The target is a predicted AAA-ATPase from Bacteroides caccae.

Target sequence: MEKLEKDWVKYPVLHLDLNTEKYDIPESLENKLNGALVEWEKMYGAESSGKSLAMRFEGIIKRACRQEGQRVVILVEEYDKPMLQAIGDDALQKSFRNTLEAFYGALKS

Starting minibinder sequence: MTEAERIIAELLRLAAEIYARSPGRRVLVYVVEPPDEEDGDPFTFGFEITDPAEVEAAVSKALAQ

Folding the sequences together gives this model.
Amino acid sequence: MEKLEKDWVKYPVLHLDLNTEKYDIPESLENKLNGALVEWEKMYGAESSGKSLAMRFEGIIKRACRQEGQRVVILVEEYDKPMLQAIGDDALQKSFRNTLEAFYGALKS
Amino acid sequence: MTEAERIIAELLRLAAEIYARSPGRRVLVYVVEPPDEEDGDPFTFGFEITDPAEVEAAVSKALAQ
């Protein structure tokens, strides 16, 4: 796998590639997001209580920005794949939309 | 070059690299800037990459918000 971050930027990039999962139940999306959060928490620290995915993401962003002392870029590849794979399944779409809206809420202040 | 122009140039380079490696992929980019004030919130903006040639316009529009 090529490391885009090292080749073009001098600031941290939090990379989430949603193409690498099959999104056919609510847990598939939640597990993918959790996996990314776990990796980023290794780099920027973790809070020690059962925080939501969104709260963990917000904390990671704040800590990364503080620790690096500069801008942080969040890159989400295939960001719409979960919703596209849920076409025709109204309950799954609602679940994915709720999860993604809450998660991306960490990016809005 | 202004700060905004520099950010746009960096993001265009990122978009071109992503597009070259993964043609047809849809990508969201969010940029989180440290706050200007000690107690302020980070400034955040985002845009969608579906065509690298349009990234400059999308970033400029997002920054105008």

All structures and binding effects described here are computed, not measured.

## Mutant 1: E3D and R26Q

Together, E3D and R26Q leave the modelled interaction about as strong as before. The binder loses the salt bridges from Glu3 to target Arg71 and from Arg26 to target Asp80. Gln26 still makes the backbone hydrogen bond to target Glu78 and rests against target Tyr79, while binder Ser22 gains a hydrogen bond to target Glu77. The starting design remains the parent sequence.

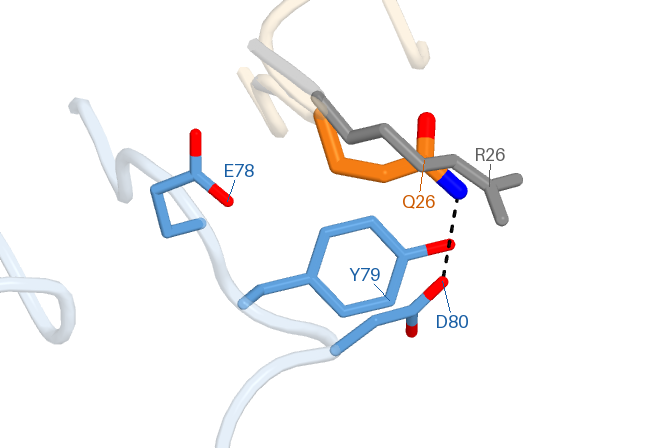
R26Q beside target Glu78, Tyr79 and Asp80, with the old side chain gray, the new one orange and target residues blue. These views use one predicted model apiece and draw its polar contacts as dashes; the text goes by what most predictions agree on, which may be fewer bonds.

## Mutant 2: R26I and E48S

The predicted effect of R26I with E48S is negative. In the parent sequence, binder Arg26 and Glu48 both hydrogen-bond to target Tyr79 and pack against it. The mutant cannot be placed reliably on the target, so its contacts are unknown and neither replacement can be singled out. Both are dropped.

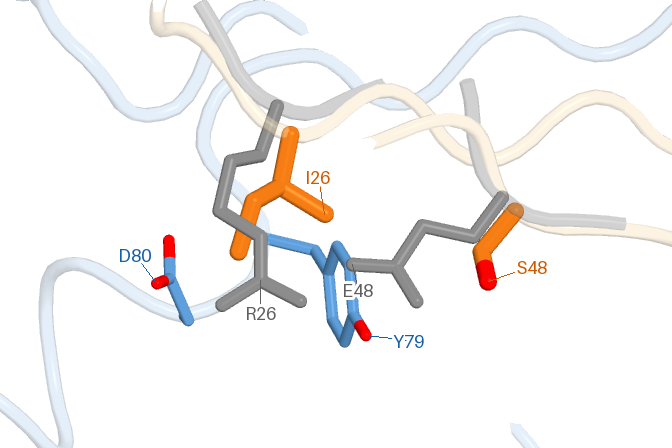
R26I and E48S with target Tyr79 and Asp80.

## Mutant 3: I18M and R26V

Combining I18M with R26V is expected to hurt, and the pair is discarded. Binder Ile18, in the first helix, ordinarily lies against target Leu75, but the mutant's binding position is too uncertain to interpret. Like the previous mutant, it has a branched hydrophobic residue at binder position 26, which may suit the acidic surroundings poorly, although neither mutant tests this alone.

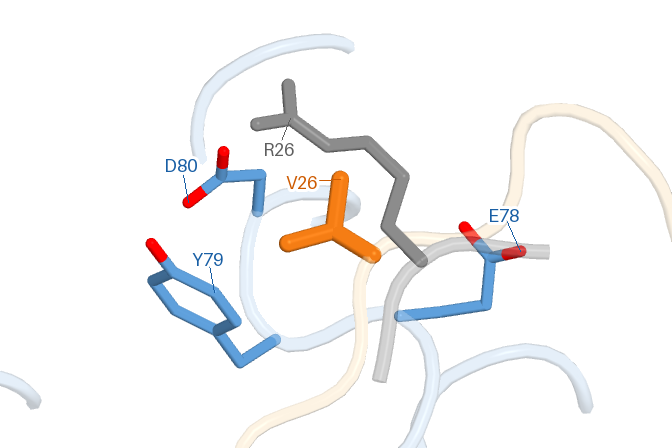
R26V with target Glu78, Tyr79 and Asp80.

## Mutant 4: E48K

E48K has an essentially neutral predicted effect and is not adopted. On the binder's second strand, Lys48 gives up glutamate's hydrogen bond to target Tyr79 but still packs against the ring, and binder Arg26 gains a salt bridge to target Glu78. The hydrocarbon portion of the side chain may matter more here than its charge.

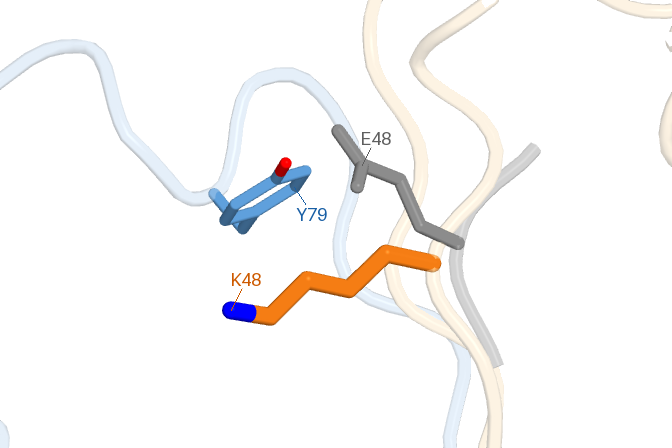
E48K beside target Tyr79.

## Mutant 5: L14I and L28F

With L14I and L28F, the modelled interaction hardly changes. Binder Leu14 packs against target Trp8, whereas Ile14 only grazes target Leu75. On the binder's first strand, Phe28 preserves leucine's backbone hydrogen bond to target Val76 and its contact with target Tyr79, suggesting room for either hydrophobic side chain. The parent sequence stays as it is.

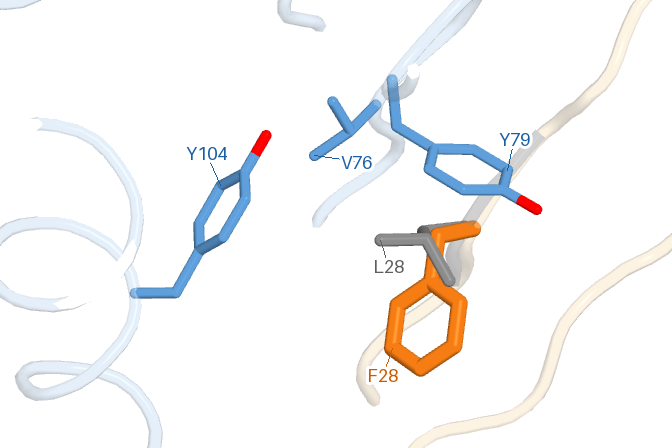
L28F among target Val76, Tyr79 and Tyr104.

## Mutant 6: R25E

R25E is expected neither to help nor to hurt, and is set aside. Arg25, in a binder loop, forms salt bridges with target Asp17, Glu77 and Glu78. Glutamate removes them and brings a negative charge close to the latter two. This would normally be unfavorable, and the contacts do not explain why it is tolerated.

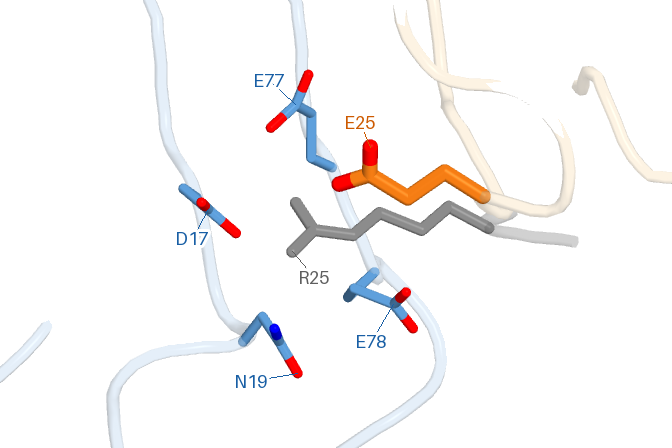
R25E near target Asp17, Asn19, Glu77 and Glu78.

## Mutant 7: Y30F

The modelled interaction gets stronger with Y30F. Like tyrosine, Phe30 on the binder's first strand makes a backbone hydrogen bond to target Ile74 and packs against target Ile74 and Leu107. Since these contacts persist, the gain plausibly comes from removing a hydroxyl group that is costly to bury among hydrophobic side chains. This mutant becomes the parent sequence.

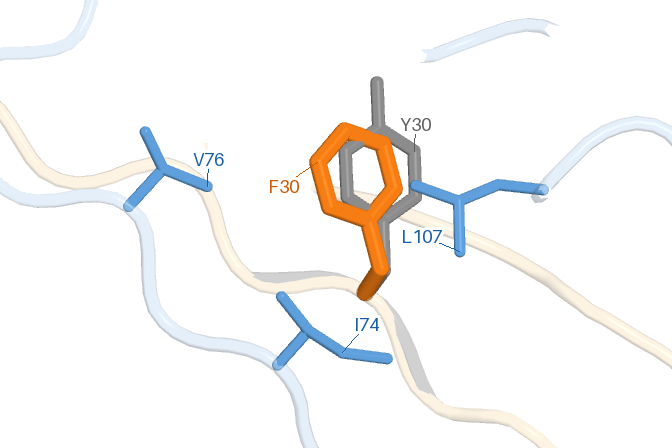
Y30F with target Ile74, Val76 and Leu107.

## Mutant 8: E10F

E10F has a positive predicted effect. Glu10, in the binder's first helix, lies against target Tyr11 and forms a salt bridge with target Arg71. Phenylalanine gives up the bridge, keeps the tyrosine contact and also reaches target Val13 and Val73. Covering this nonpolar patch appears to be worth more than the charge pair. Phe10 joins Phe30 in the parent sequence.

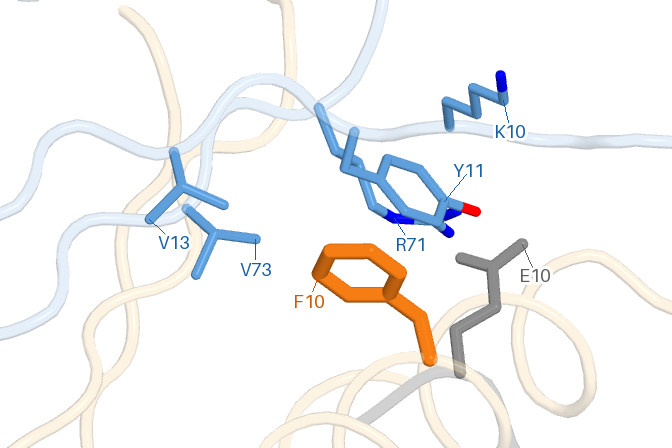
E10F surrounded by target Lys10, Tyr11, Val13, Arg71 and Val73.

## Mutant 9: E3D and R21Y

When E3D is paired with R21Y, the modelled interaction gets weaker. The binder's first helix loses the salt bridges from Glu3 to target Arg71 and from Arg21 to target Glu77. The shorter Asp3 finds no lasting partner, and Tyr21 makes only marginal contact with the glutamate. E3D was tolerated in an earlier combination, which casts suspicion on R21Y without isolating it. Neither is kept.

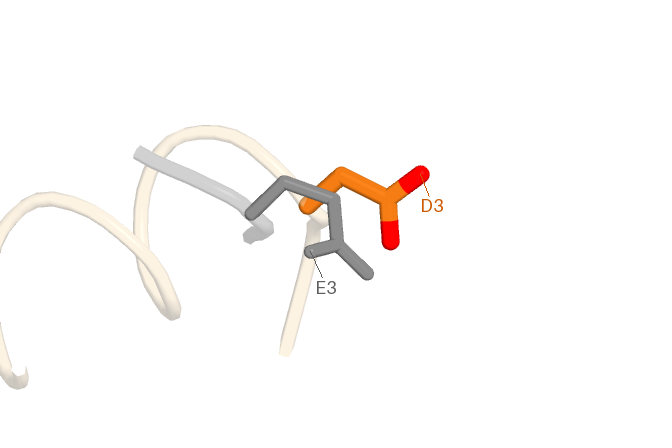
E3D, with the old binder superimposed on the new pose and no target residue near enough to draw.

## Mutant 10: P42Y and E48K

P42Y together with E48K is expected to help. In a binder loop, Pro42 touches target Lys62, and the larger tyrosine extends this packing to Cys65 on the same target helix. Binder Lys48 again rests on target Tyr79 without glutamate's hydrogen bond. Because E48K alone was neutral in the starting design, Tyr42 is the likelier contributor, though it is not tested separately. Both replacements enter the parent sequence.

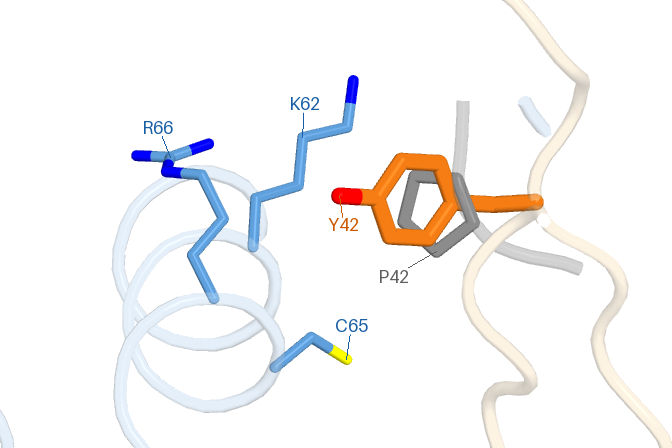
P42Y near target Lys62, Cys65 and Arg66.

## Mutant 11: T44S

For T44S, the predicted effect is negative. Thr44, on the binder's second strand, hydrogen-bonds to the backbone of target Leu107 and packs against that residue. Serine retains the bond but loses the packing, so threonine's methyl group seems to contribute. The parent sequence keeps Thr44.

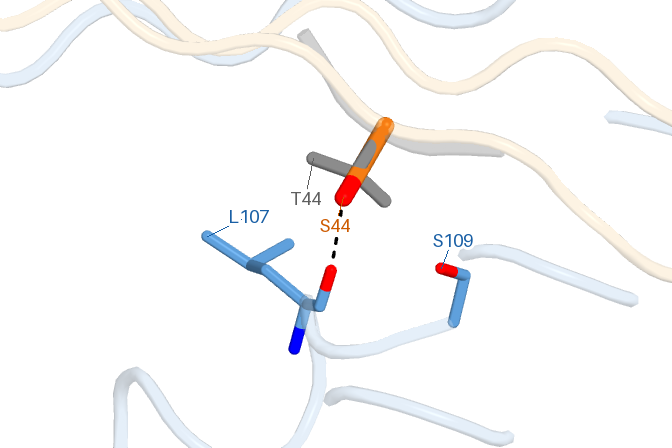
T44S with target Leu107 and Ser109.

## Mutant 12: R6Q

R6Q makes no appreciable difference to the modelled interaction. Neither arginine nor glutamine at this position in the binder's first helix holds a consistent contact with the target, which fits the neutral result. The replacement is not carried forward.

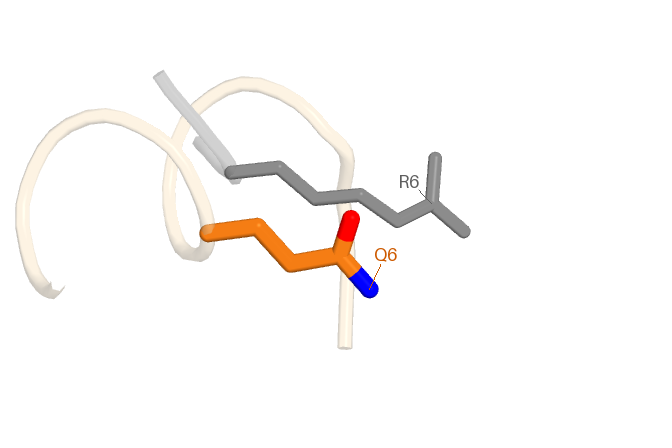
R6Q, with no target residue close enough to be shown.

## Mutant 13: F30A

F30A weakens the modelled interaction and is rejected. In the parent sequence, binder Phe30 lies against target Ile74, Tyr104 and Leu107. Alanine keeps the backbone hydrogen bond and packing with Ile74 but cannot reach the other two. Alongside the tyrosine comparison, this suggests that the site prefers a large, wholly nonpolar side chain.

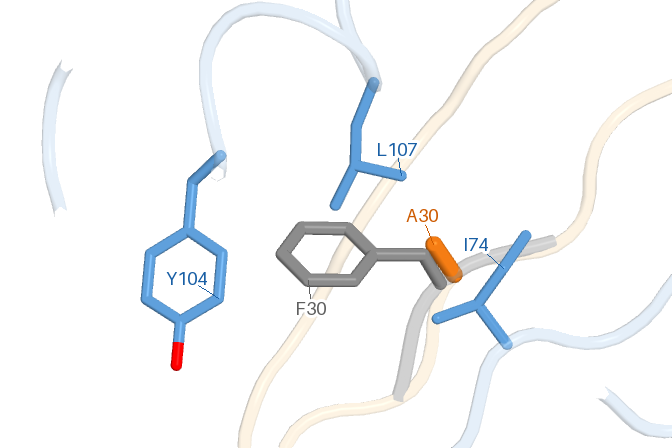
F30A with target Ile74, Tyr104 and Leu107.

## Mutant 14: R26W

R26W is expected to hurt greatly, so binder Arg26 stays. Tryptophan maintains the backbone hydrogen bond to target Glu78 and the contact with target Tyr79, but loses the salt bridges to target Glu78 and Asp80. Lost charge may not be the whole explanation, since the mutant containing glutamine here was neutral. A bulky, largely hydrophobic ring probably fits this acidic loop worse than a flexible polar chain.

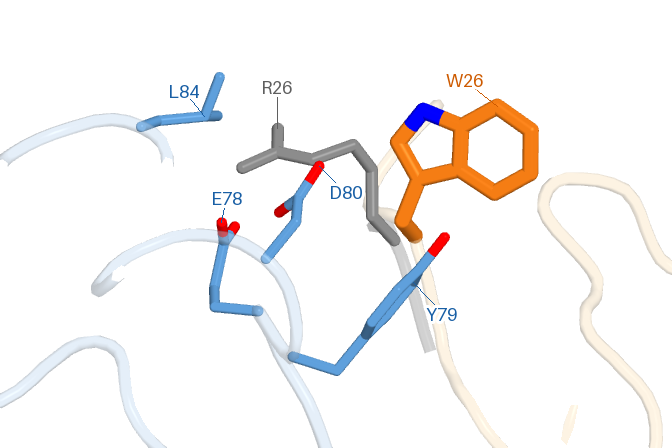
R26W among target Glu78, Tyr79, Asp80 and Leu84.

## Mutant 15: E33Y

The predicted effect of E33Y is negative. Glu33, at the end of the binder's first strand, both packs against target Arg71 and forms a salt bridge with it. Tyrosine preserves only the packing. Binder Glu3 regains its own bridge to the arginine, but this apparently does not compensate, and Glu33 is retained.

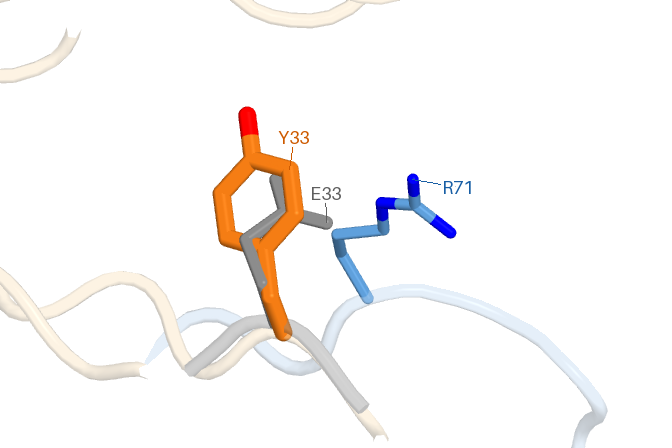
E33Y beside target Arg71.

## Mutant 16: L28S

With L28S, the modelled interaction gets weaker. Binder Leu28 now contacts both Tyr79 and Tyr104 of the target. Serine keeps the backbone hydrogen bond to target Val76 and still touches Tyr79, but both it and binder Phe30 lose contact with Tyr104. A small polar residue probably leaves this aromatic site underfilled. The parent sequence is unchanged.

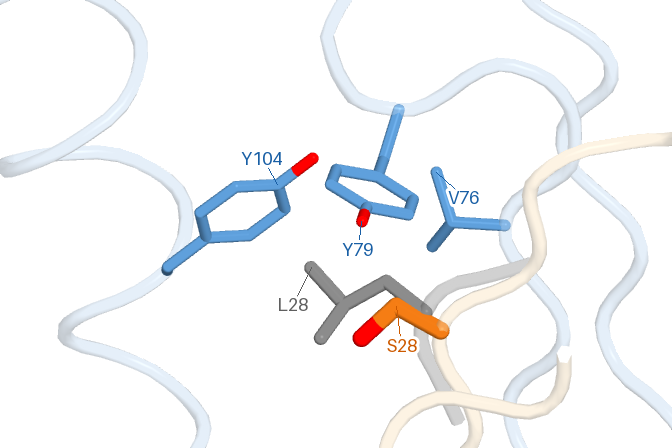
L28S with target Val76, Tyr79 and Tyr104.

## Mutant 17: T44M

T44M is expected to hurt and is not taken up. Binder Met44 packs against target Leu107 but has no hydroxyl to bond with its backbone. Serine showed the converse defect, so threonine seems to be preferred because it supplies both interactions.

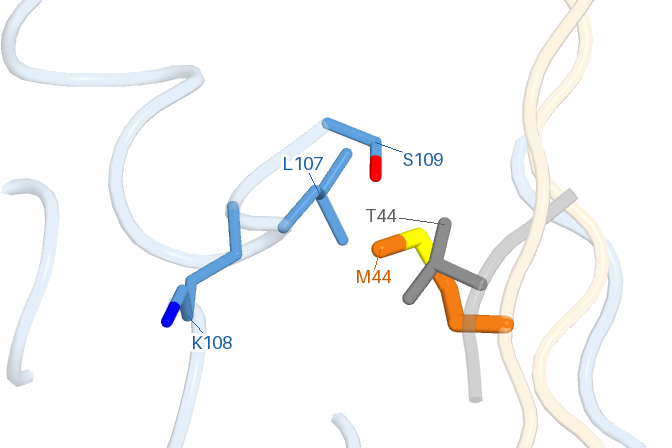
T44M near target Leu107, Lys108 and Ser109.

## Mutant 18: F10Q

F10Q has a strongly negative predicted effect. In the current parent sequence, binder Phe10 packs against target Tyr11 and Arg71, whereas glutamine touches only the tyrosine. Binder Leu14 also loses contact with target Val73. Glutamate and glutamine both fare worse than phenylalanine, which points to a need for nonpolar bulk. Phe10 remains.

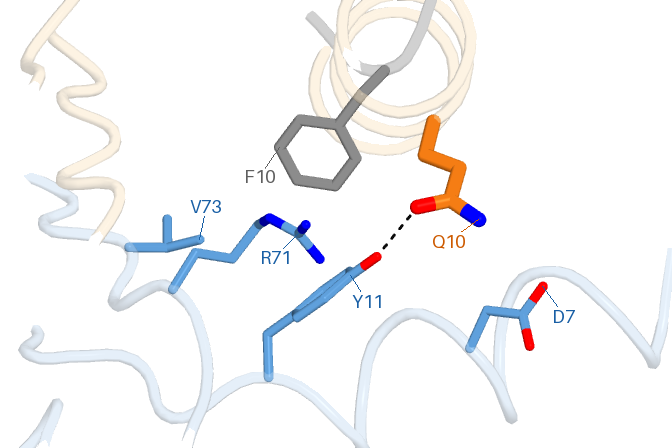
F10Q with target Asp7, Tyr11, Arg71 and Val73.

## Mutant 19: V29I

The modelled interaction gets much stronger with V29I. Valine and isoleucine on the binder's first strand both pack against target Leu75, and the added carbon may fill the space more snugly. Elsewhere, binder Ile7 gains contact with target Tyr11, and binder Phe10 trades target Arg71 for target Lys10. These shifts do not fully explain the size of the gain. Ile29 is kept.

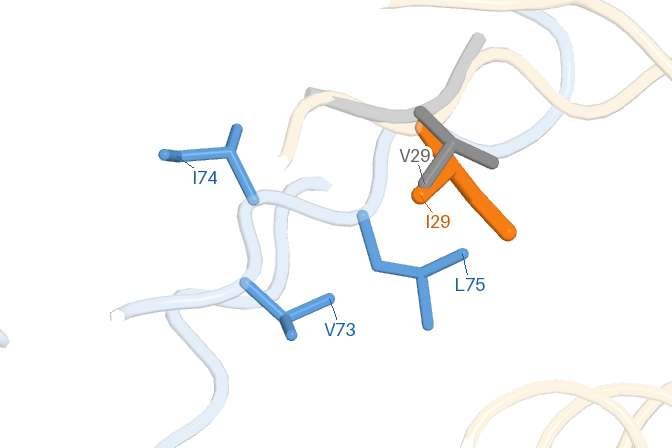
V29I with target Val73, Ile74 and Leu75.

## What the target favors

The last mutant is the best design overall. It carries E10F, V29I, Y30F, P42Y and E48K, and its confidently modelled interaction is much stronger than that of the starting design.

Final sequence: MTEAERIIAFLLRLAAEIYARSPGRRVLIFVVEPPDEEDGDYFTFGFKITDPAEVEAAVSKALAQ

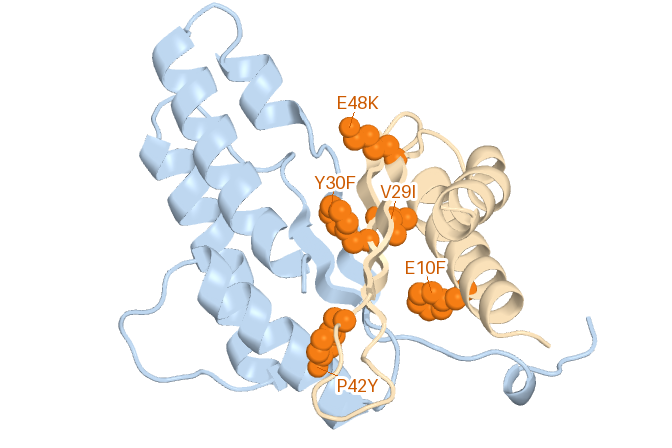
The final complex, with the target pale blue, the binder pale orange and side chains that differ from the start as orange spheres.

The predictions favor a binder strand that pairs with the target's own, through backbone hydrogen bonds from binder positions 26, 28, 30 and 32 to target Glu78, Val76, Ile74 and Val72. Along it, they favor a sizeable hydrophobic residue at 28 against target Tyr79 and Tyr104, isoleucine at 29 against target Leu75, and phenylalanine at 30 against target Ile74, Tyr104 and Leu107. Binder Phe10 adds nonpolar cover around target Tyr11, Val13 and Val73, and binder Tyr42 probably helps at target Lys62 and Cys65.

Around this core, the models prefer binder Thr44 at target Leu107, an acid at binder position 33 facing target Arg71, and a flexible polar residue such as arginine at 26 beside target Glu78 and Asp80. Binder Arg21, which pairs with target Glu77, may also be worth keeping, while binder positions 6, 25 and 48 tolerate the charge changes tried. The predictions argue against polar side chains at binder position 10, small ones at 28 or 30, hydrophobic ones at 26, especially tryptophan, and giving up either the hydroxyl or the methyl group at 44.